The surface covered by this nanobody is mostly helical, with a short stretch of strand and the N-terminal loop at its edges. It belongs to a DUF1811 family protein from Virgibacillus and mixes hydrophobic patches with charged side chains. All structures and binding effects here are computed rather than measured, and may be mistaken.

Target sequence: MAHPYKRYSIEQLQAEEELLREKLQKAEALGQRNYIAVHRRKIEIVRSYMLDASAFRPGDMRELKEDHEHYFKIDEVSGVVAWGHRIHKGNHETSGEREAVLLDLLGEKSK

Starting nanobody: QVQLQESGGGLVQAGGSLRLSCAASGSIEDFAFMDWDRQAPGKQRELVATIFPDFPNIYADSVKGRFTISRDNAKNTVYLQMNSLKPEDTAVYYCNATQLPGAGGPREYWGQGTQVTVSS

Here is the predicted structure of the unmutated complex.
């Protein structure tokens, strides 16, 4: 089932991001770690819907915003999620199992 | 306008299982997010699980591997399957839903809660 954000304009998504950032700030002030993690994930989802998914293609090697030791090699894009594997920058080996990464968490293309 | 009602709580022995339901009076497909939270006596409310369409769900560390959140859009219901229950899971469990801006009405909807008590 597609998330209802698919039907929303950029302006509506920006308004949702603003609300979520207010909730995140409140959770941070209260030290509520689980809420912080959830609000951050919700923001990542909203921002992923603002991106042009066609700019992310199978075969891309992308930076990861929260993992500077690996690239992410995309093998499939579905909705606002890229599927693939982490590739260690130093030895070029595939690390871990196939995983899904929100498009907002991907950085610039490496190659 | 949308109402959430939890059910399925009760008394269960440690190691047992319960399935909580959160029934919505309207379509859950239009909510941005749906969560299960819990609050034990004398403690702050905490997140238990969040369900996302098309992305892996989030679980609190204390329940990973034991609890599963799921949804049935046709029934407008979100579930929390709780396995391998521990006395520390004793709490009132709440479901909540976040509505998108501009939909009218409240931005957040909460159920009244369902008590789960796990005896040792």
């Amino acid at each position: 089932m597609a998330h209802p954000y698919k039907r929303y304009s950029i302006e509506q998504l920006q308004a949702e991001e603003e609300l979520l950032r207010e909730k995140l700030q409140k959770a941070e002030a209260l030290g509520q770690r689980n809420y912080i993690a959830v609000h951050r994930r919700k923001i990542e989802i909203v921002r992923s819907y603002m991106l042009d998914a066609s700019a992310f293609r199978p075969g891309d090697m992308r930076e990861l915003k929260e993992d500077h030791e690996h690239y992410f090699k995309i093998d499939e894009v579905s909705g606002v999620v890229a599927w693939g594997h982490r590739i260690h920058k130093g030895n070029h080996e595939t690390s871990g199992e196939r995983e899904a990464v929100l498009l907002d968490l991907l950085g610039e293309k490496s190659k | 306008q949308v109402q959430l009602q939890e059910s399925g709580g009760g008394l269960v022995q440690a190691g047992g299982s319960l399935r909580l339901s959160c029934a919505a009076s309207g379509s859950i497909e239009d909510f941005a997010f749906m969560d299960w939270d819990r609050q034990a006596p004398g403690k702050q409310r905490e997140l238990v699980a969040t369900i996302f369409p098309d992305f892996p769900n989030i679980y609190a560390d204390s329940v990973k591997g034991r609890f599963t959140i799921s949804r049935d859009n046709a029934k407008n219901t979100v579930y929390l399957q709780m396995n391998s229950l521990k006395p520390e899971d004793t709490a009132v469990y709440y479901c909540n839903a976040t509505q998108l801006p501009g939909a009218g009405g409240p931005r957040e909807y909460w159920g009244q809660g369902t008590q789960v008590t796990v005896s040792s």

Numbering is sequential along each chain, not by an antibody scheme. Initially, the binder's CDR1 lies against the target's N-terminus and K42, CDR2 covers target V38, R41, I45 and the strands, and CDR3 reaches the helix carrying target E16 and K23. Each variant is made from, and compared with, the best design so far, called the reference.

## Variant 1

I58->V/L100->F ranks about level with the starting design, which remains the reference. In CDR2, the shorter V58 keeps target V38 but no longer reaches R41. In CDR3, F100 lies against target P4 and Y8 and gives up Y5. Trimming these contacts has little net effect.

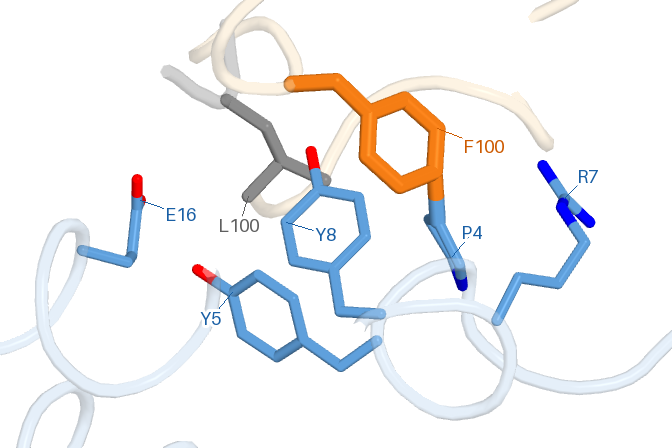
L100->F near target P4, Y5 and Y8, with the old side chain gray, the new one orange and target residues blue. Dashes in these pictures mark polar contacts in a single prediction; the discussion ignores those that don't recur across predictions.

## Variant 2

P53->E/E108->L scores below the reference, and the binder can no longer be placed reliably. Previously, P53 in CDR2 rested on target H3, and E108 in CDR3 formed a salt bridge with target K23. Leucine cannot replace that charge, and glutamate lacks proline's rigidity, so either substitution could be responsible.

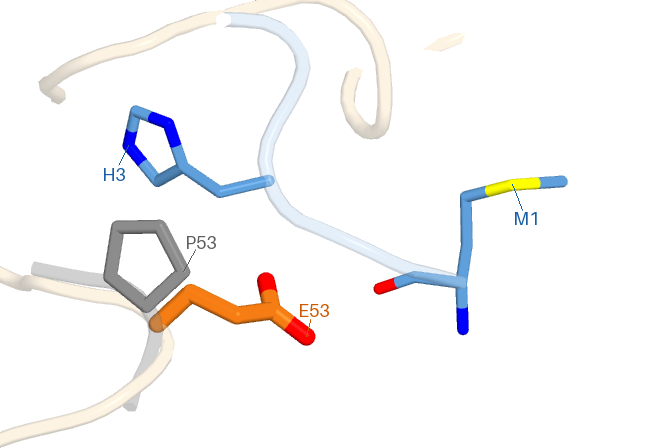
P53->E beside target M1 and H3.

## Variant 3

F33->W/N57->A/I58->N ranks higher and becomes the reference. In CDR1, F33 lay against target Y5 and K42; the larger indole keeps K42 and reaches L20 and V46. In CDR2, position 57 stays off the target, while N58 retains only target V38. Binder A32 loses its backbone hydrogen bond to target H3. Fuller hydrophobic packing by tryptophan is a plausible explanation, though the three substitutions are not tested separately.

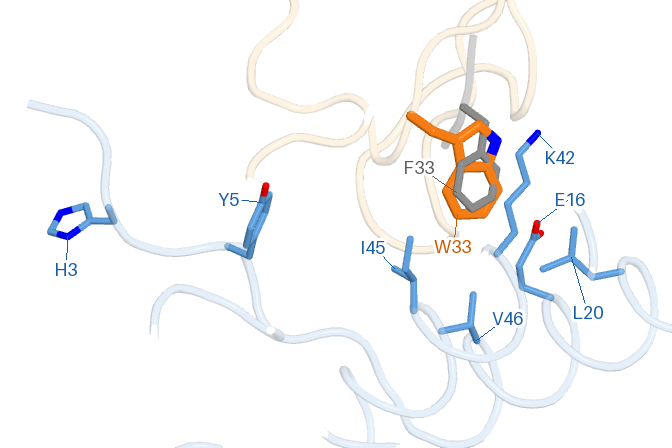
F33->W among target Y5, L20, K42 and V46.

## Variant 4

With D35->W/D54->R/F55->L, the design scores far below the reference. No dependable binding mode emerges. Tryptophan removes the salt bridge from CDR1's D35 to target K42. In CDR2, arginine reverses a charge at the edge of the strands, and leucine replaces a ring that spanned target R41, V81, A100, V101 and L102. Any of these may contribute.

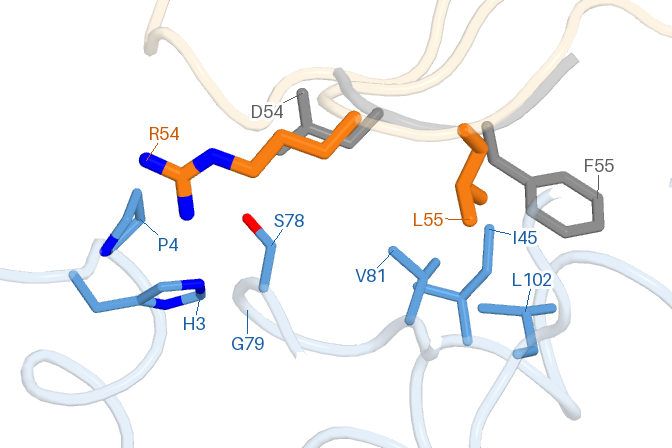
F55->L and D54->R near target S78, V81 and L102.

## Variant 5

F31->I/L100->F scores above the reference, and both substitutions are carried forward. Position 31 in CDR1 makes no lasting contact either way. F100 keeps leucine's contacts with target Y8 and E16 and adds L13. Hydrogen bonds also appear from binder E29 to target R7, through the backbone, and from binder W33 to target E16. F100 brought no net gain in variant 1, so any benefit probably depends on the accompanying residues.

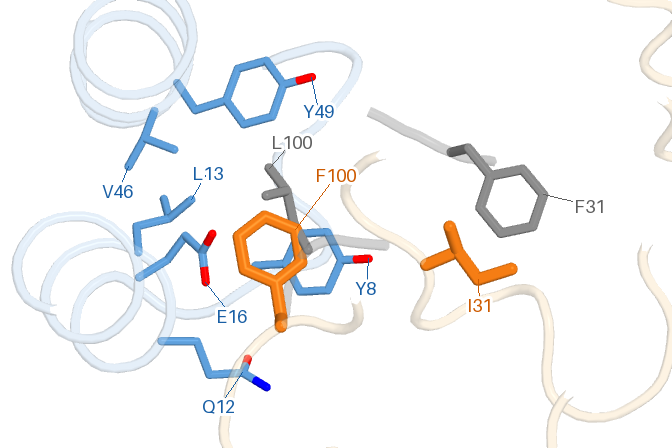
L100->F and F31->I with target Y8, L13, E16 and Y49.

## Variant 6

E29->F/P106->Q ranks lower. In CDR1, F29 loses the backbone hydrogen bond to target R7 and finds no partner for its ring. Position 106 in CDR3 has no consistent contact before or after. Glutamate may help hold CDR1 near the positive arginine.

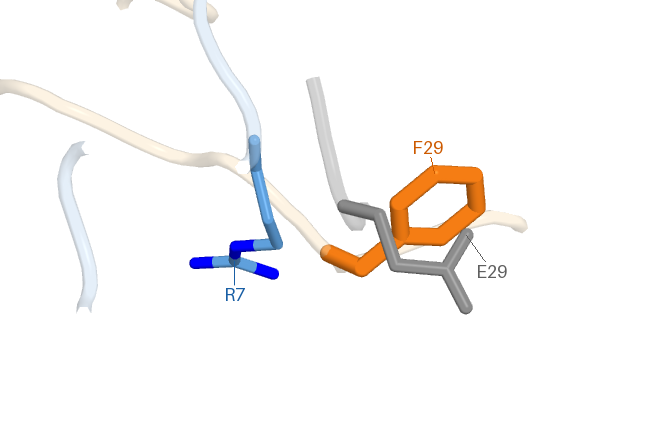
E29->F beside target R7.

## Variant 7

The pair E29->S/D54->P falls far below the reference. Position 29 again loses its bond to target R7. P54 settles against target V81, which aspartate only grazed, but binder F55 leaves target R41 and binder W33 leaves target V46. Proline may constrain CDR2 unfavorably, compounding the loss in CDR1.

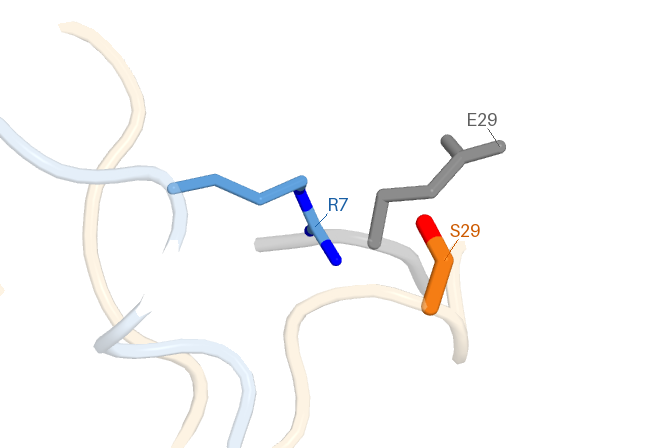
E29->S beside target R7.

## Variant 8

P53->I/D54->S ranks much lower than the reference. P53 rested on target Y5, whereas I53 has no regular partner, and S54 only brushes target A100. The binder shifts: its F100 gains target V46 and Y49, but its E29 and D30 both release target R7. The original proline and aspartate may therefore shape CDR2 in a way that positions the other loops.

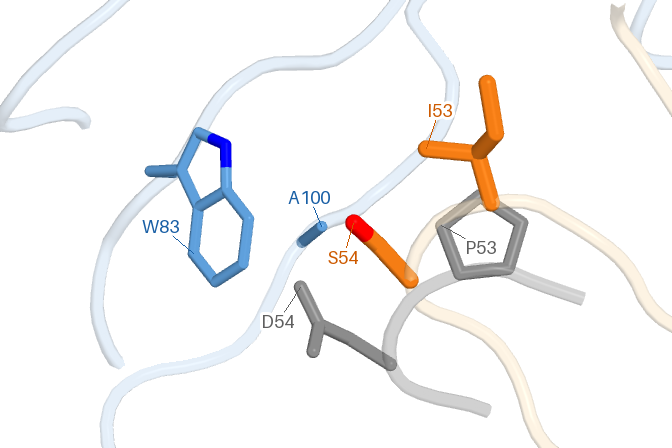
D54->S and P53->I near target W83 and A100, with the old binder laid onto the new pose.

## Variant 9

D30->W/R107->Y leaves the ranking essentially unchanged and is not kept. In CDR1, W30 trades a salt bridge with target R7 for packing on R7 and Y8 and a backbone hydrogen bond to Y8. In CDR3, Y107 replaces the salt bridge to target E16 with a hydrogen bond, lies along L19 and K23, and removes a positive charge near that lysine. Aromatic packing seems to offset the lost ion pairs.

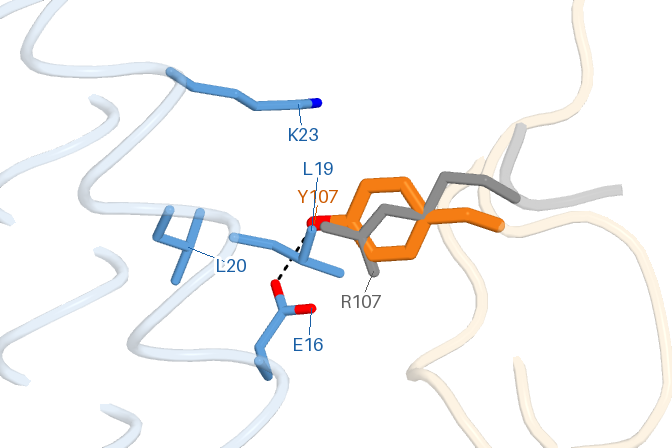
R107->Y against target E16, L19 and K23.

## Variant 10

Q99->G/P106->Q ranks higher and takes over as the reference. Neither CDR3 position holds a steady contact, before or after. Elsewhere, binder P53 gains target I45, while binder W33 loses target E16 and V46. These contacts do not explain the gain; greater loop flexibility is one possibility.

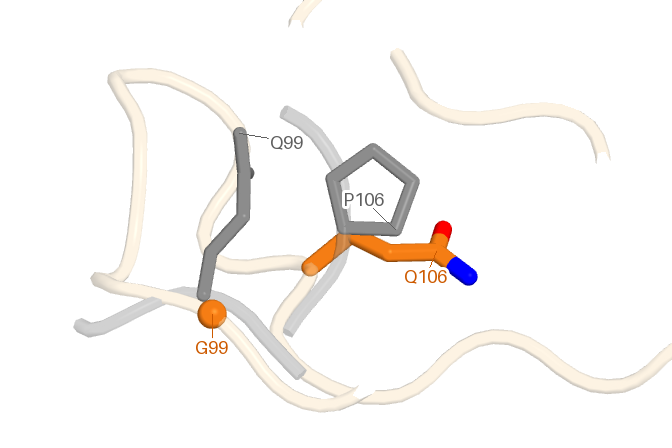
P106->Q and Q99->G, with no target residue close enough to be drawn.

## Variant 11

F55->I/Y59->W/F100->G scores below the new reference. I55 gains target I45 but lets go of A100 and V101, and position 59 in CDR2 merely skims target N34 with either ring. Glycine removes the side chain that covered target Y8 and Q12, although binder P101 now meets Y8. Lost aromatic surface at 55 or 100 is a likely cost.

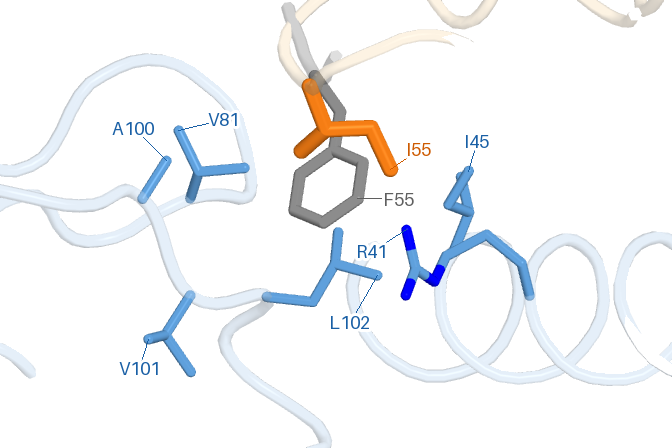
F55->I among target R41, I45, V81 and L102.

## Variant 12

F52->L/F55->L scores on a par with the reference, which stays. Of target R41, K42 and I45, L52 keeps only I45, while L55 holds just target V81 and L102. Binder D54 gains a hydrogen bond to the backbone of target V80, and binder D30 a backbone hydrogen bond to target Y8, perhaps compensating. These CDR2 sites apparently accept smaller hydrophobic residues, which casts suspicion on the other two substitutions in variant 4.

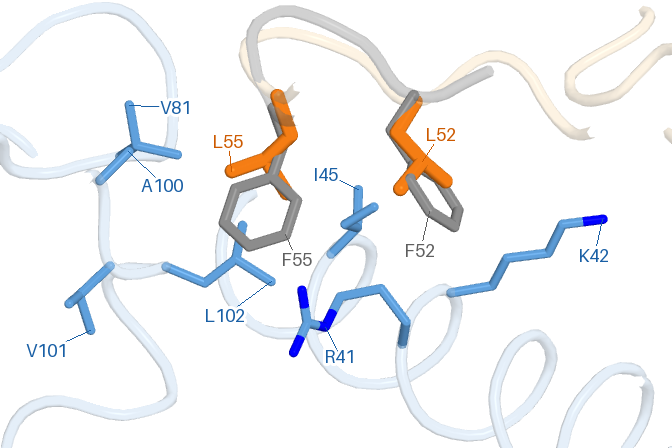
F55->L and F52->L against target R41, I45, V81 and L102.

## Variant 13

After N58->V/R107->H, the design ranks lower. V58 touches target V38 just as asparagine did. The shorter, mostly neutral H107 loses both the salt bridge to target E16 and the packing on L19. Tyrosine kept contact with both in variant 9, suggesting that reach matters more than charge here.

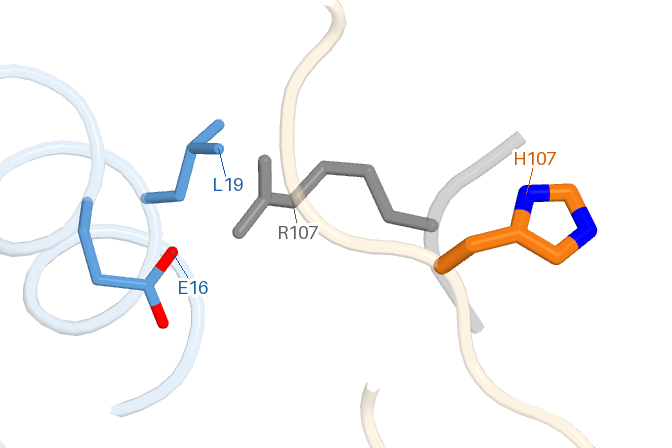
R107->H near target E16 and L19.

## Variant 14

I31->V/P56->N/T98->I scores far below the reference. The original residues, one in each CDR, only graze target P4, A100 and K23, respectively, and their replacements engage no more firmly. Yet the binder moves, and its A32 and W33 lose their hydrogen bonds to target H3 and Y5. An indirect effect on loop shape seems likely.

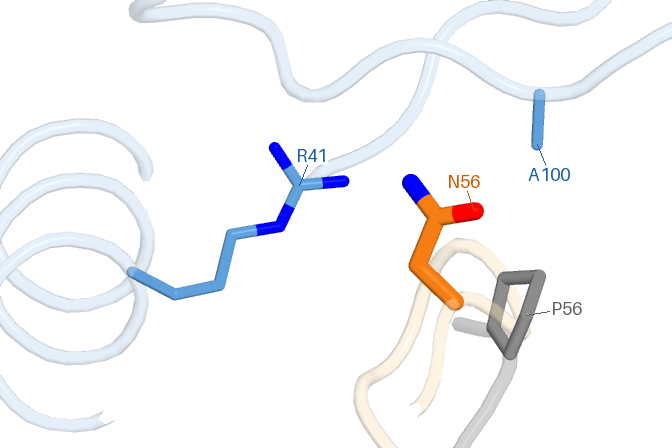
P56->N near target R41 and A100.

## Variant 15

A much lower rank follows A32->V/F52->E. In CDR1, the bulkier V32 touches target H3, P4 and Y5 but lacks alanine's backbone hydrogen bond to H3. E52 abandons the ring's packing on target R41, K42 and I45, and forms no salt bridge. That patch, though positive, appears to prefer a nonpolar partner along its hydrocarbon portions.

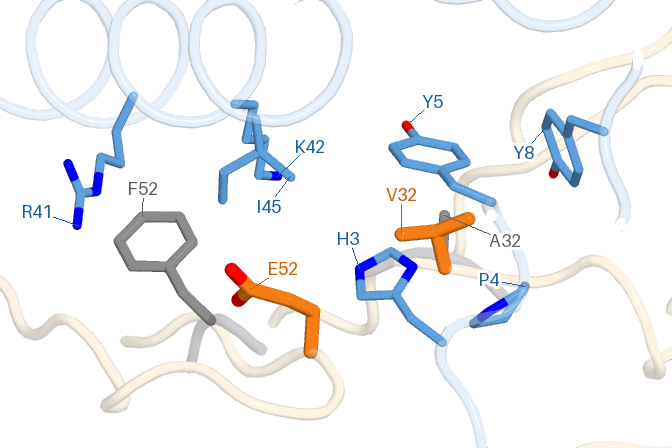
A32->V and F52->E with target H3, Y5, R41, K42 and I45.

## Variant 16

D35->R/T98->G ranks far lower, with no trustworthy placement of the binder. T98 had only marginal contact with target K23, whereas D35 paired with target K42. Arginine would probably repel that lysine. The collapse echoes variant 4, although neither variant changes position 35 alone.

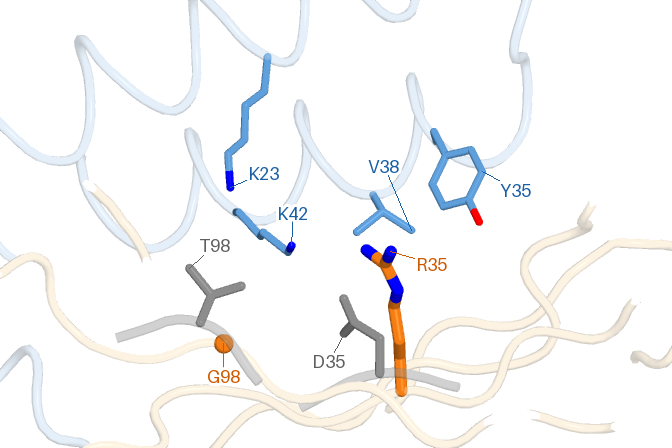
D35->R and T98->G near target K23, Y35 and K42.

## The resulting design

Variant 10 is the best design and ranks far above the start, with a confidently predicted interface. It carries F31->I/F33->W/N57->A/I58->N/Q99->G/L100->F/P106->Q.

Final sequence: QVQLQESGGGLVQAGGSLRLSCAASGSIEDIAWMDWDRQAPGKQRELVATIFPDFPANYADSVKGRFTISRDNAKNTVYLQMNSLKPEDTAVYYCNATGFPGAGGQREYWGQGTQVTVSS

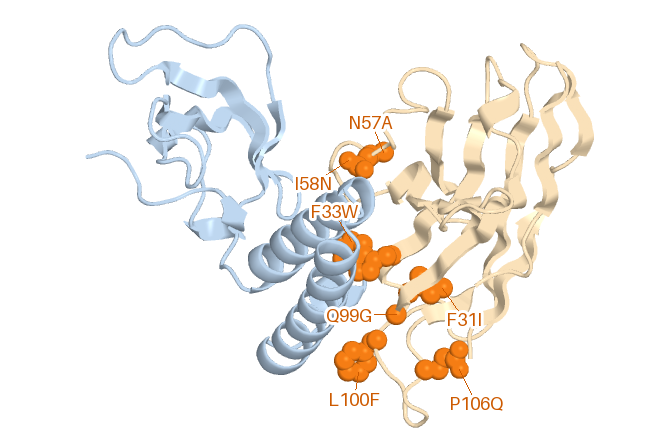
The final complex, with the target pale blue, the binder pale orange and side chains that differ from the start as orange spheres.

The predictions favor a hydrophobic center on the binder: tryptophan at 33 against target Y5, K42 and I45, phenylalanine or leucine at 52 and 55 over target I45 and the strands, and a large nonpolar residue at 100 beside target Y8. Around it, they favor acidic residues facing the target's positive charges: binder D35 with target K42, binder E29 and D30 near target R7, and binder E108 with target K23. Position 107 suits a side chain long enough to reach target E16 and L19, and aromatics at 30 and 107 are tolerated together.

Because the substitutions come in groups, the cautions are inferences. Predicted binding suffers in designs that replace the binder's acid at 29 or 35, put a charge at 52, enlarge A32, strip the side chain from 100, or disturb the CDR2 turn at P53, D54 and P56.